Client: The target is a DRBM domain-containing protein from Candolleomyces: MKFNNAAQRIFGSTARPVVIVQETNDREKRWSAEARVLSQSGDDLVGQGSAAKKQKAKDIAAKAGIEWLRSQYPLVNLSGV

The starting antibody Fv, numbered sequentially along each chain, is: VH: QVQLVQSGAEVKKPGSSVKVSCKASGGTSIVSYTSWVRQAPGQGLEWMGWIIHRNGTTNYAQKFQGRVIITADESSNTAYMELNSLKSEDTAVYYCAKTFYYLQRGSGISTAKIEEIWGQGTMVTVSS VL: DIVLTQTPLSLPVSLGDQASISCRSSQSLVTSIGVNNLHWYLQKPGQSPKLLIYKASNRASGVPDRFSGSGSGTDFTLKISRVEAEDLGVYFCSQWGQDPTITFGAGTKLELK

Computed backbone of the complex, before any changes:
């Protein structure tokens, strides 16, 4: 949710934020998640995370994605996201 | 090749307003901003604010809040800066600059490459 | 607001010299993932400013490799390995903050002796 809002504020309709998740063979990191930005030029990995629980892996990836957005686009005010 | 062409020089009286245009020829990217920066004679650079053309989101330097209005016309690819209640210390060259961010894919986390093009500048003289 | 202090304010050189310009920020400019939002510009006489270096160390398109940027946090340096005539002018550092302020240093004039 917060990652999607932050990305929408930066990219609008020109790119779509997504968090994908996949199960792994690692018991302690059963879930691997990626925050990505999809555009006409392809998709771009902007955050990642893994955890034993699916939602935690997604939250880690999304948080990393938000920090990536703040760092790369400092002129866009992302407070309140 | 992106170029920015600004409107011509203006002479204004104190208390009046000026509106400077900045037309871009070409250039598309996922994310772009138009900033307005001024330079008084013999002085350094002073940022005034920016706008995202596509959705009209703006942000202004605190010094100019309440006096500056930055707008964009997406159909003509033109940004505008209006400065109100002019004073002699507003005498400056006013520049527009367009900053482009490109996502650059690597073997892991992507990065945002920056390119930036400036207009030729618009001299605004405020004198009584 | 973040204050950028450039030194020196004037830098007389001969062509072929190395040149080094410092920019010090009143607050750290490095983000949580190691990005430094400190940029360098050159304004040649009678011209608009031009971006040279973005995010401390990345050369903008078309900028010769004799220009390099370094530093992190509060202390940043622009170096020119061999000054050419087209390098003369005023160099500005600039910071781009999250609560969107942009500020500039006062400038460093690179000029012939």
């Amino acid at each position: 949710m917060k990652f999607n809002n932050a990305a929408q504020r930066i990219f609008g309709s020109t790119a779509r934020p997504v968090v994908i998740v996949q199960e792994t063979n690692d018991r302690e990191k059963r879930w691997s998640a990626e925050a990505r930005v999809l555009s006409q030029s392809g998709d771009d990995l902007v955050g990642q995370g893994s955890a034993a629980k699916k939602q935690k892996a997604k939250d880690i990836a999304a948080k990393a994605g938000i920090e990536w957005l703040r760092s790369q686009y400092p002129l866009v005010n992302l407070s309140g996201v | 090749q992106v170029q920015l062409v600004q409107s011509g020089a203006e002479v204004k009286k104190p208390g009046s307003s000026v509106k400077v245009s900045c037309k871009a020829s070409g250039g598309t990217s996922i994310v772009s901003y138009t900033s307005w920066v001024r330079q008084a004679p013999g002085q350094g650079l002073e940022w005034m604010g920016w706008i995202i053309h596509r959705n009209g989101t703006t942000n202004y330097a605190q010094k100019f809040q309440g006096r500056v209005i930055i707008t964009a016309d997406e159909s003509s690819n033109t940004a505008y800066m209006e400065l109100n209640s002019l004073k002699s210390e507003d005498t400056a060259v006013y520049y527009c600059a367009k900053t482009f961010y490109y996502l650059q894919r690597g073997s892991g986390i992507s990065t945002a490459k920056i390119e930036e093009i400036w207009g030729q500048g618009t001299m605004v003289t405020v004198s009584s | 607001d973040i204050v950028l202090t450039q030194t020196p304010l004037s830098l007389p050189v001969s062509l072929g010299d190395q040149a080094s310009i410092s920019c010090r920020s009143s607050q750290s400019l490095v983000t949580s993932i190691g990005v430094n939002n400190l940029h360098w510009y050159l304004q040649k006489p009678g011209q608009s400013p031009k971006l040279l270096i973005y995010k401390a160390s990345n050369r903008a398109s078309g900028v010769p490799d004799r220009f390099s940027g370094s530093g992190s946090g509060t202390d940043f340096t622009l170096k020119i390995s061999r000054v050419e005539a087209e390098d003369l002018g005023v160099y500005f550092c600039s910071q781009w903050g999250q609560d969107p302020t942009i500020t500039f240093g006062a400038g460093t004039k690179l000029e012939l002796k």

Consultant: All structures and binding effects here are computational predictions, not experimental measurements.

Client: In the first round, is heavy Tyr101 to Val worse at binding than the starting design?

Consultant: No, it is predicted to be far better, and becomes the parent sequence. Both side chains rest against target Tyr73. The smaller one may let CDR-H3 settle, since heavy Leu103 now reaches Tyr73 and heavy Arg105 lies against target Asp43 and Asp44, although a backbone hydrogen bond to target Gln72 is lost.

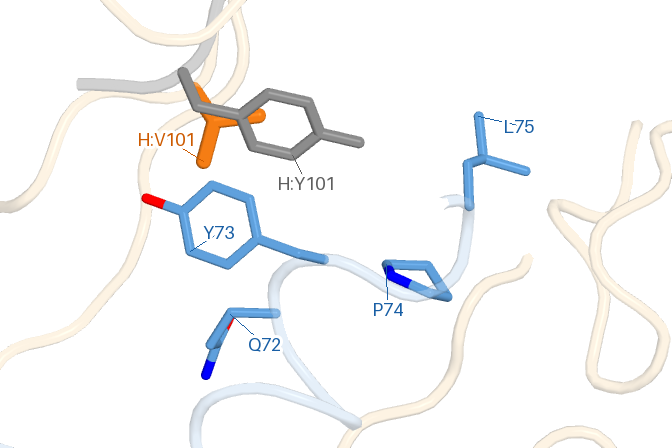
Heavy Tyr101 to Val near target Tyr73, with the old side chain gray, the new one orange and target residues blue. Only one of the repeated predictions is pictured each time, with dashes for its possible hydrogen bonds; the text follows the consensus of the predictions, so the two can differ.

Client: If we change heavy Val31 to Leu, do we lose affinity?

Consultant: Yes, predicted affinity falls sharply. In CDR-H1, valine nestles against target Ile10, Phe11 and Tyr73. Leucine yields no reliable model of the complex, so poor fit is only a guess.

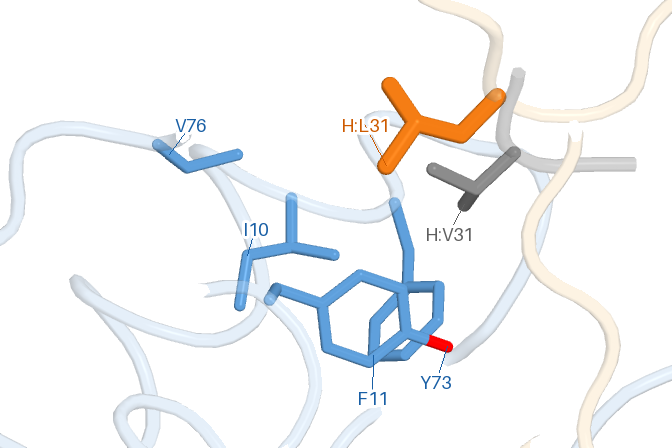
Heavy Val31 to Leu, with target Ile10, Phe11 and Tyr73.

Client: Does light Asp99 to Ser strengthen or weaken the complex?

Consultant: Neither, by prediction, so the parent sequence stands. Neither residue at this CDR-L3 position holds a lasting contact with the target.

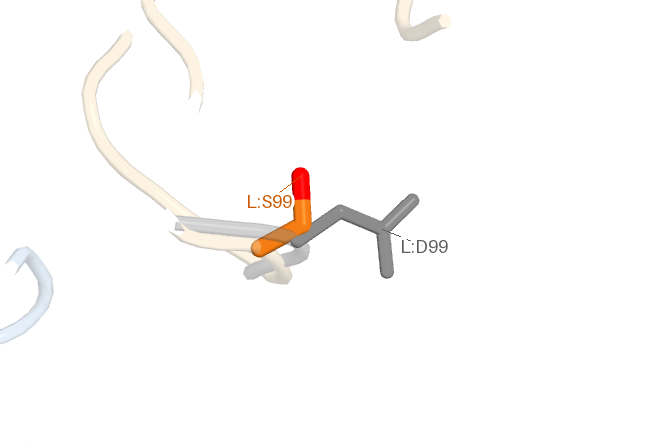
Light Asp99 to Ser, with no target residue close enough to draw.

Client: What should we expect from light Gly97 to Ser?

Consultant: Likely improved binding, and we carry it forward. Both residues only graze target Pro74 and Leu75, and heavy Arg105 loses a hydrogen bond to the target's Asp43 backbone. The contacts don't explain the gain; perhaps serine steadies CDR-L3.

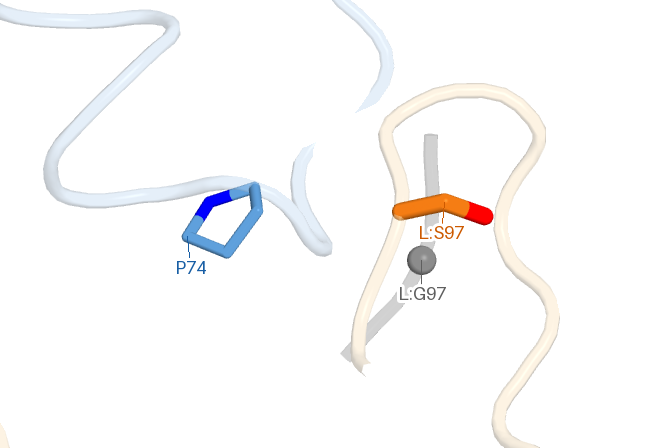
Light Gly97 to Ser, with target Pro74.

Client: Is light Ile33 to Thr a worse binder than the parent sequence?

Consultant: Yes, it is predicted to be worse. In CDR-L1, isoleucine covers Glu67, Trp68 and Ser71 on a target helix. Threonine adds a hydrogen bond to Ser71 but leaves Trp68, suggesting that nonpolar contact with the ring matters more.

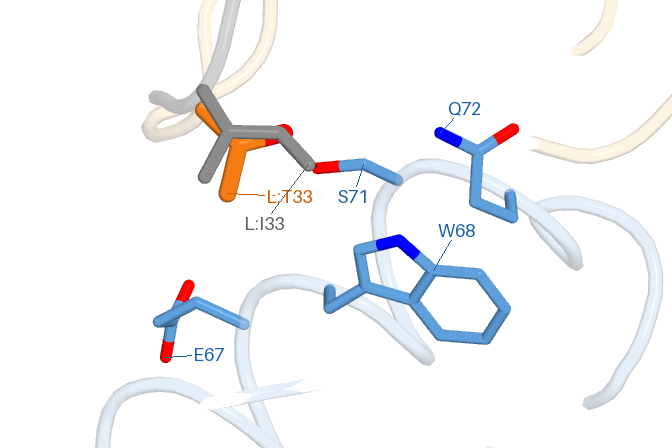
Light Ile33 to Thr, with target Glu67, Trp68 and Ser71.

Client: Do we lose affinity with light Ser32 to Leu?

Consultant: No, predicted affinity holds about level, and we keep serine. Its hydrogen bond to target Glu67 gives way to leucine packing, while light Gln98 gains hydrogen bonds to the target backbone. The serine's bond seems replaceable.

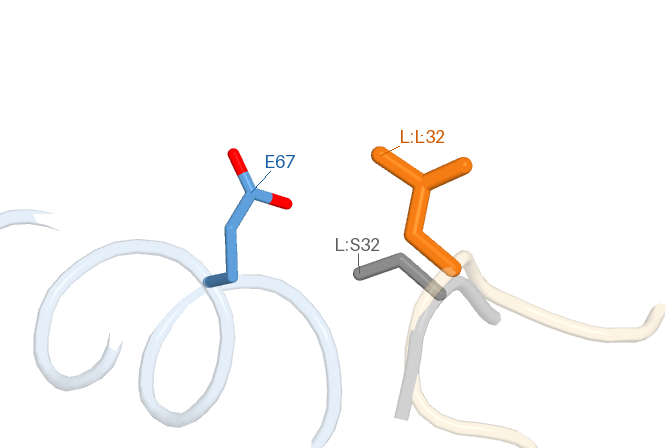
Light Ser32 to Leu, with target Glu67.

Client: Does heavy Val31 to Tyr make the complex stronger or weaker?

Consultant: Weaker, in the prediction. Tyrosine keeps valine's partners and adds target Val76, but light Trp96 loses touch with target Pro74. Taken with leucine, this suggests that larger side chains fit poorly here.

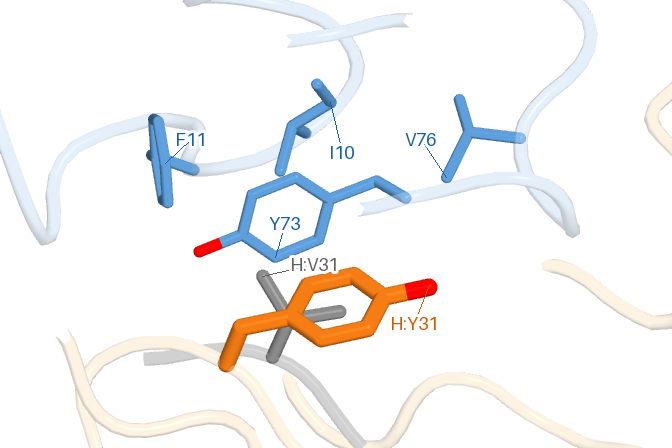
Heavy Val31 to Tyr, with target Ile10, Phe11, Tyr73 and Val76.

Client: Give me the expected outcome of heavy Gly108 to Leu.

Consultant: Binding is likely to be severely impaired. Glycine just brushes target Leu45, leucine finds no stable partner, and heavy Arg105 loses its packing and its salt bridge to target Asp44. CDR-H3 may need glycine's backbone freedom here.

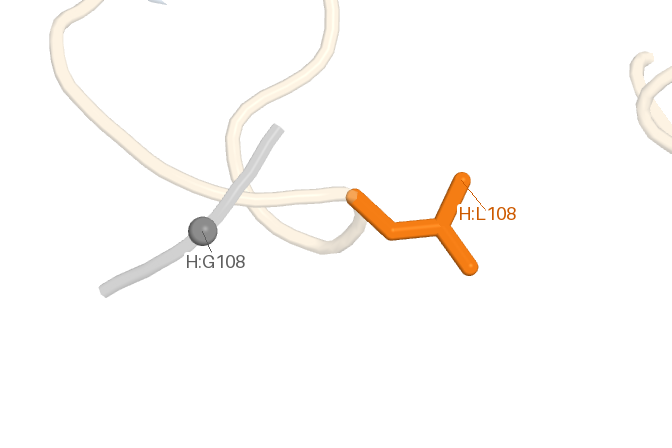
Heavy Gly108 to Leu, with the old binder laid onto the new pose and no target residue close enough to draw.

Client: Does heavy Arg105 to Tyr bind worse than the parent sequence?

Consultant: Yes, far worse, by prediction. Arginine hydrogen bonds to the target's Ser41 backbone, lies along Gly42 to Asp44 and forms a salt bridge with Asp44. Tyrosine gives no trustworthy pose; its rigid ring may suit this acidic turn poorly.

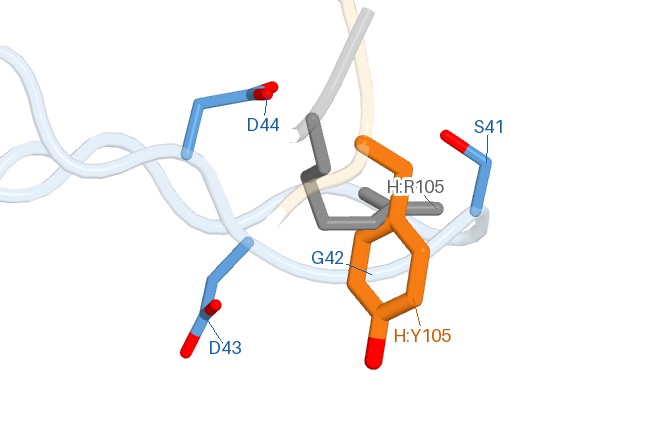
Heavy Arg105 to Tyr, with target Ser41, Gly42, Asp43 and Asp44.

Client: If light Ser97 goes to Val, do we lose affinity?

Consultant: Yes, it is expected to fall. Serine's faint contact with target Pro74 and Leu75 disappears. That explains little, though the loop may prefer a small polar side chain to a branched one.

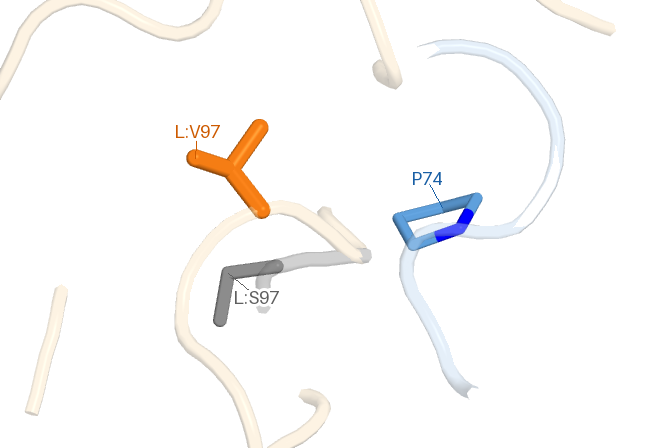
Light Ser97 to Val, with target Pro74.

Client: Does heavy Tyr33 to Phe strengthen or weaken binding?

Consultant: It is predicted to weaken it greatly. Tyrosine lies against target Leu75 and Val76, whereas phenylalanine keeps only Leu75, and light Trp96 loses target Pro74. The hydroxyl may help seat this target loop, though no hydrogen bond from it to the target appears.

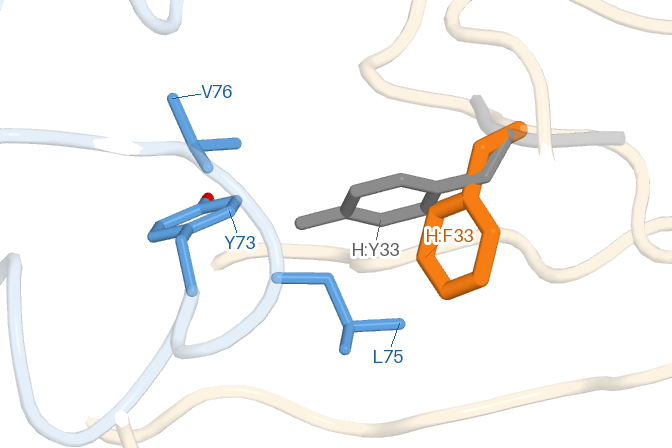
Heavy Tyr33 to Phe, with target Tyr73, Leu75 and Val76.

Client: What is the outlook for light Ser32 to Asp?

Consultant: Likely impaired binding. The hydrogen bond to target Glu67 is replaced by a negative charge beside that glutamate. Since leucine is tolerated, repulsion is the probable cause.

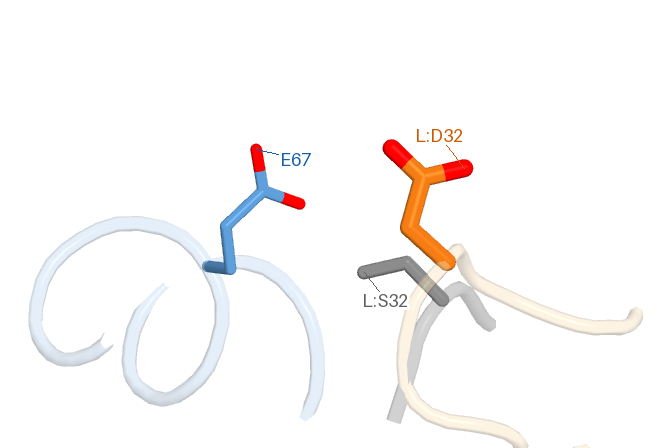
Light Ser32 to Asp, with target Glu67.

Client: Is heavy Arg105 to Ser worse than the parent sequence?

Consultant: No, it is predicted to be equivalent, and arginine stays. Serine gives up the salt bridge but hydrogen bonds to target Asp44 and the Asp43 backbone. Positive charge therefore seems optional, and tyrosine's problem is more likely shape.

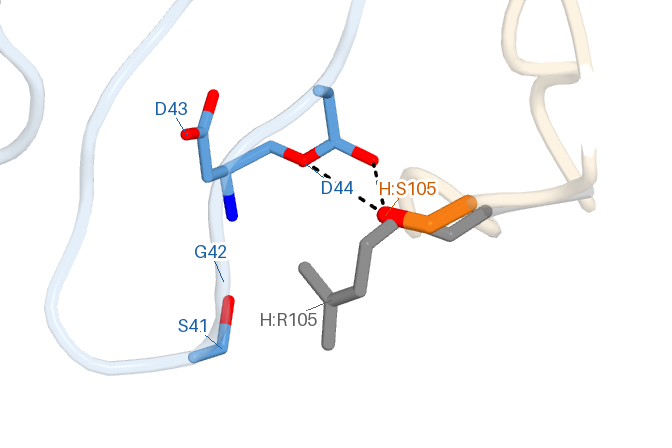
Heavy Arg105 to Ser, with target Ser41, Gly42, Asp43 and Asp44.

Client: Does light Val35 to Thr cost us affinity?

Consultant: Yes, computed affinity drops. Valine sits against target Ser71, while the similarly shaped threonine only skims Ser71 and Gln72. Heavy Arg105 also loses its salt bridge. A nonpolar side chain seems to sit better here.

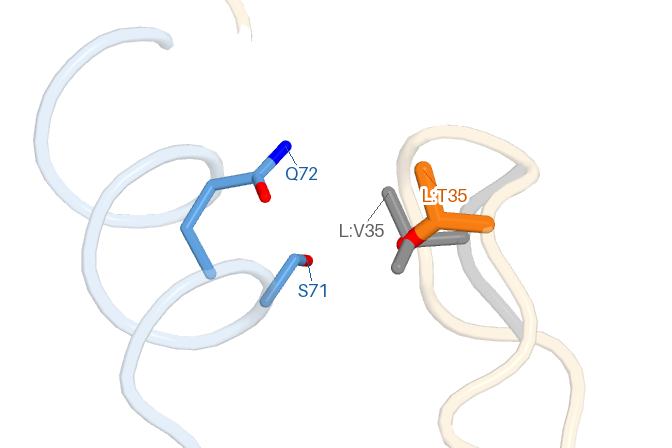
Light Val35 to Thr, with target Ser71 and Gln72.

Client: Does heavy Ala112 to Val strengthen or weaken the complex?

Consultant: It is predicted to strengthen it, giving a new parent sequence. Alanine touches only target Gln72, while valine also reaches Trp68 and Tyr73, probably filling space beside their rings. Light Gln98 gains contacts with target Pro74 and Asn77, though heavy Arg105 loses some packing.

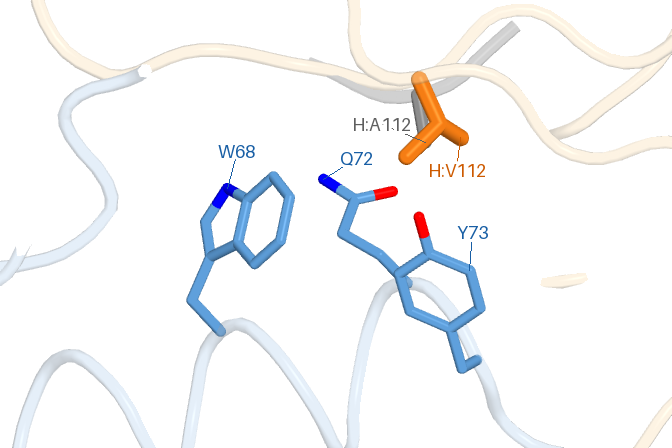
Heavy Ala112 to Val, with target Trp68, Gln72 and Tyr73.

Client: What is expected of heavy Ile109 to Leu?

Consultant: Likely comparable binding, so isoleucine stays. It lies along Leu45, Val46 and Gly47 of a target strand. Leucine keeps the first two, which seems sufficient.

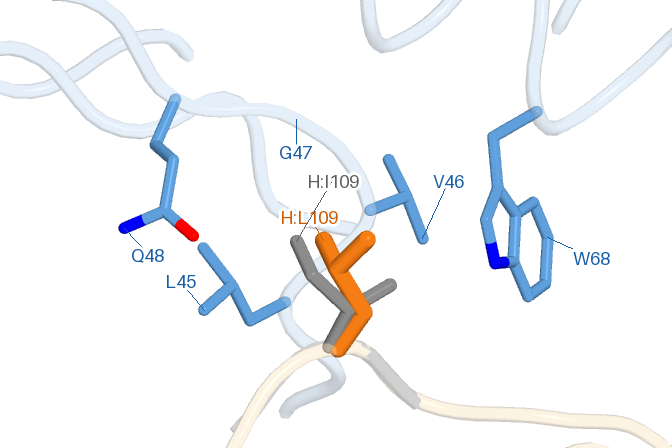
Heavy Ile109 to Leu, with target Leu45, Val46 and Gly47.

Client: Which design comes out best overall?

Consultant: The one combining heavy Tyr101 to Val, light Gly97 to Ser and heavy Ala112 to Val. It is predicted to bind far better than the start, with a confidently modelled interface: VH: QVQLVQSGAEVKKPGSSVKVSCKASGGTSIVSYTSWVRQAPGQGLEWMGWIIHRNGTTNYAQKFQGRVIITADESSNTAYMELNSLKSEDTAVYYCAKTFVYLQRGSGISTVKIEEIWGQGTMVTVSS VL: DIVLTQTPLSLPVSLGDQASISCRSSQSLVTSIGVNNLHWYLQKPGQSPKLLIYKASNRASGVPDRFSGSGSGTDFTLKISRVEAEDLGVYFCSQWSQDPTITFGAGTKLELK

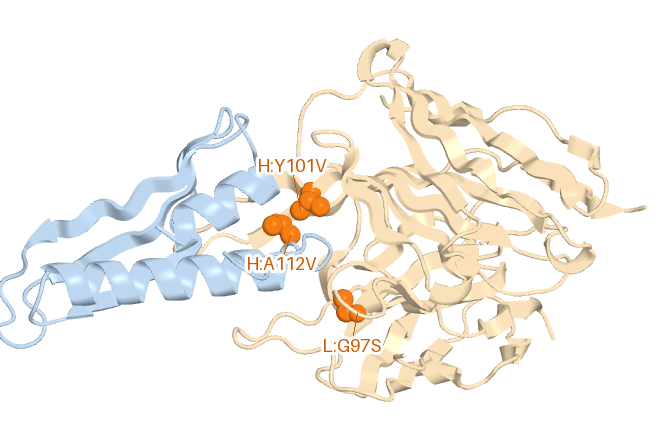
The final complex, with the target pale blue, the binder pale orange and side chains that differ from the start as orange spheres.

Client: So what does this target want from a binder?

Consultant: The predictions favor compact nonpolar side chains around its aromatic residues: valine at heavy 31, 101 and 112 against target Tyr73, and light Ile33 against Trp68. Light Val35 covers target Ser71, and heavy Tyr33 holds Leu75 and Val76. Heavy Leu103 and Ser110 also contact the target's Asp44 and Trp68, but are untested.

Along the target's acidic turn and adjoining strand, the predictions favor arginine or serine at heavy 105, glycine at heavy 108, and isoleucine or leucine at heavy 109. Serine does best of the residues tried at light 97.

They argue against extra bulk at heavy 31 or 108, tyrosine at heavy 101 or 105, removing heavy Tyr33's hydroxyl, threonine at light 33 or 35, and negative charge beside target Glu67.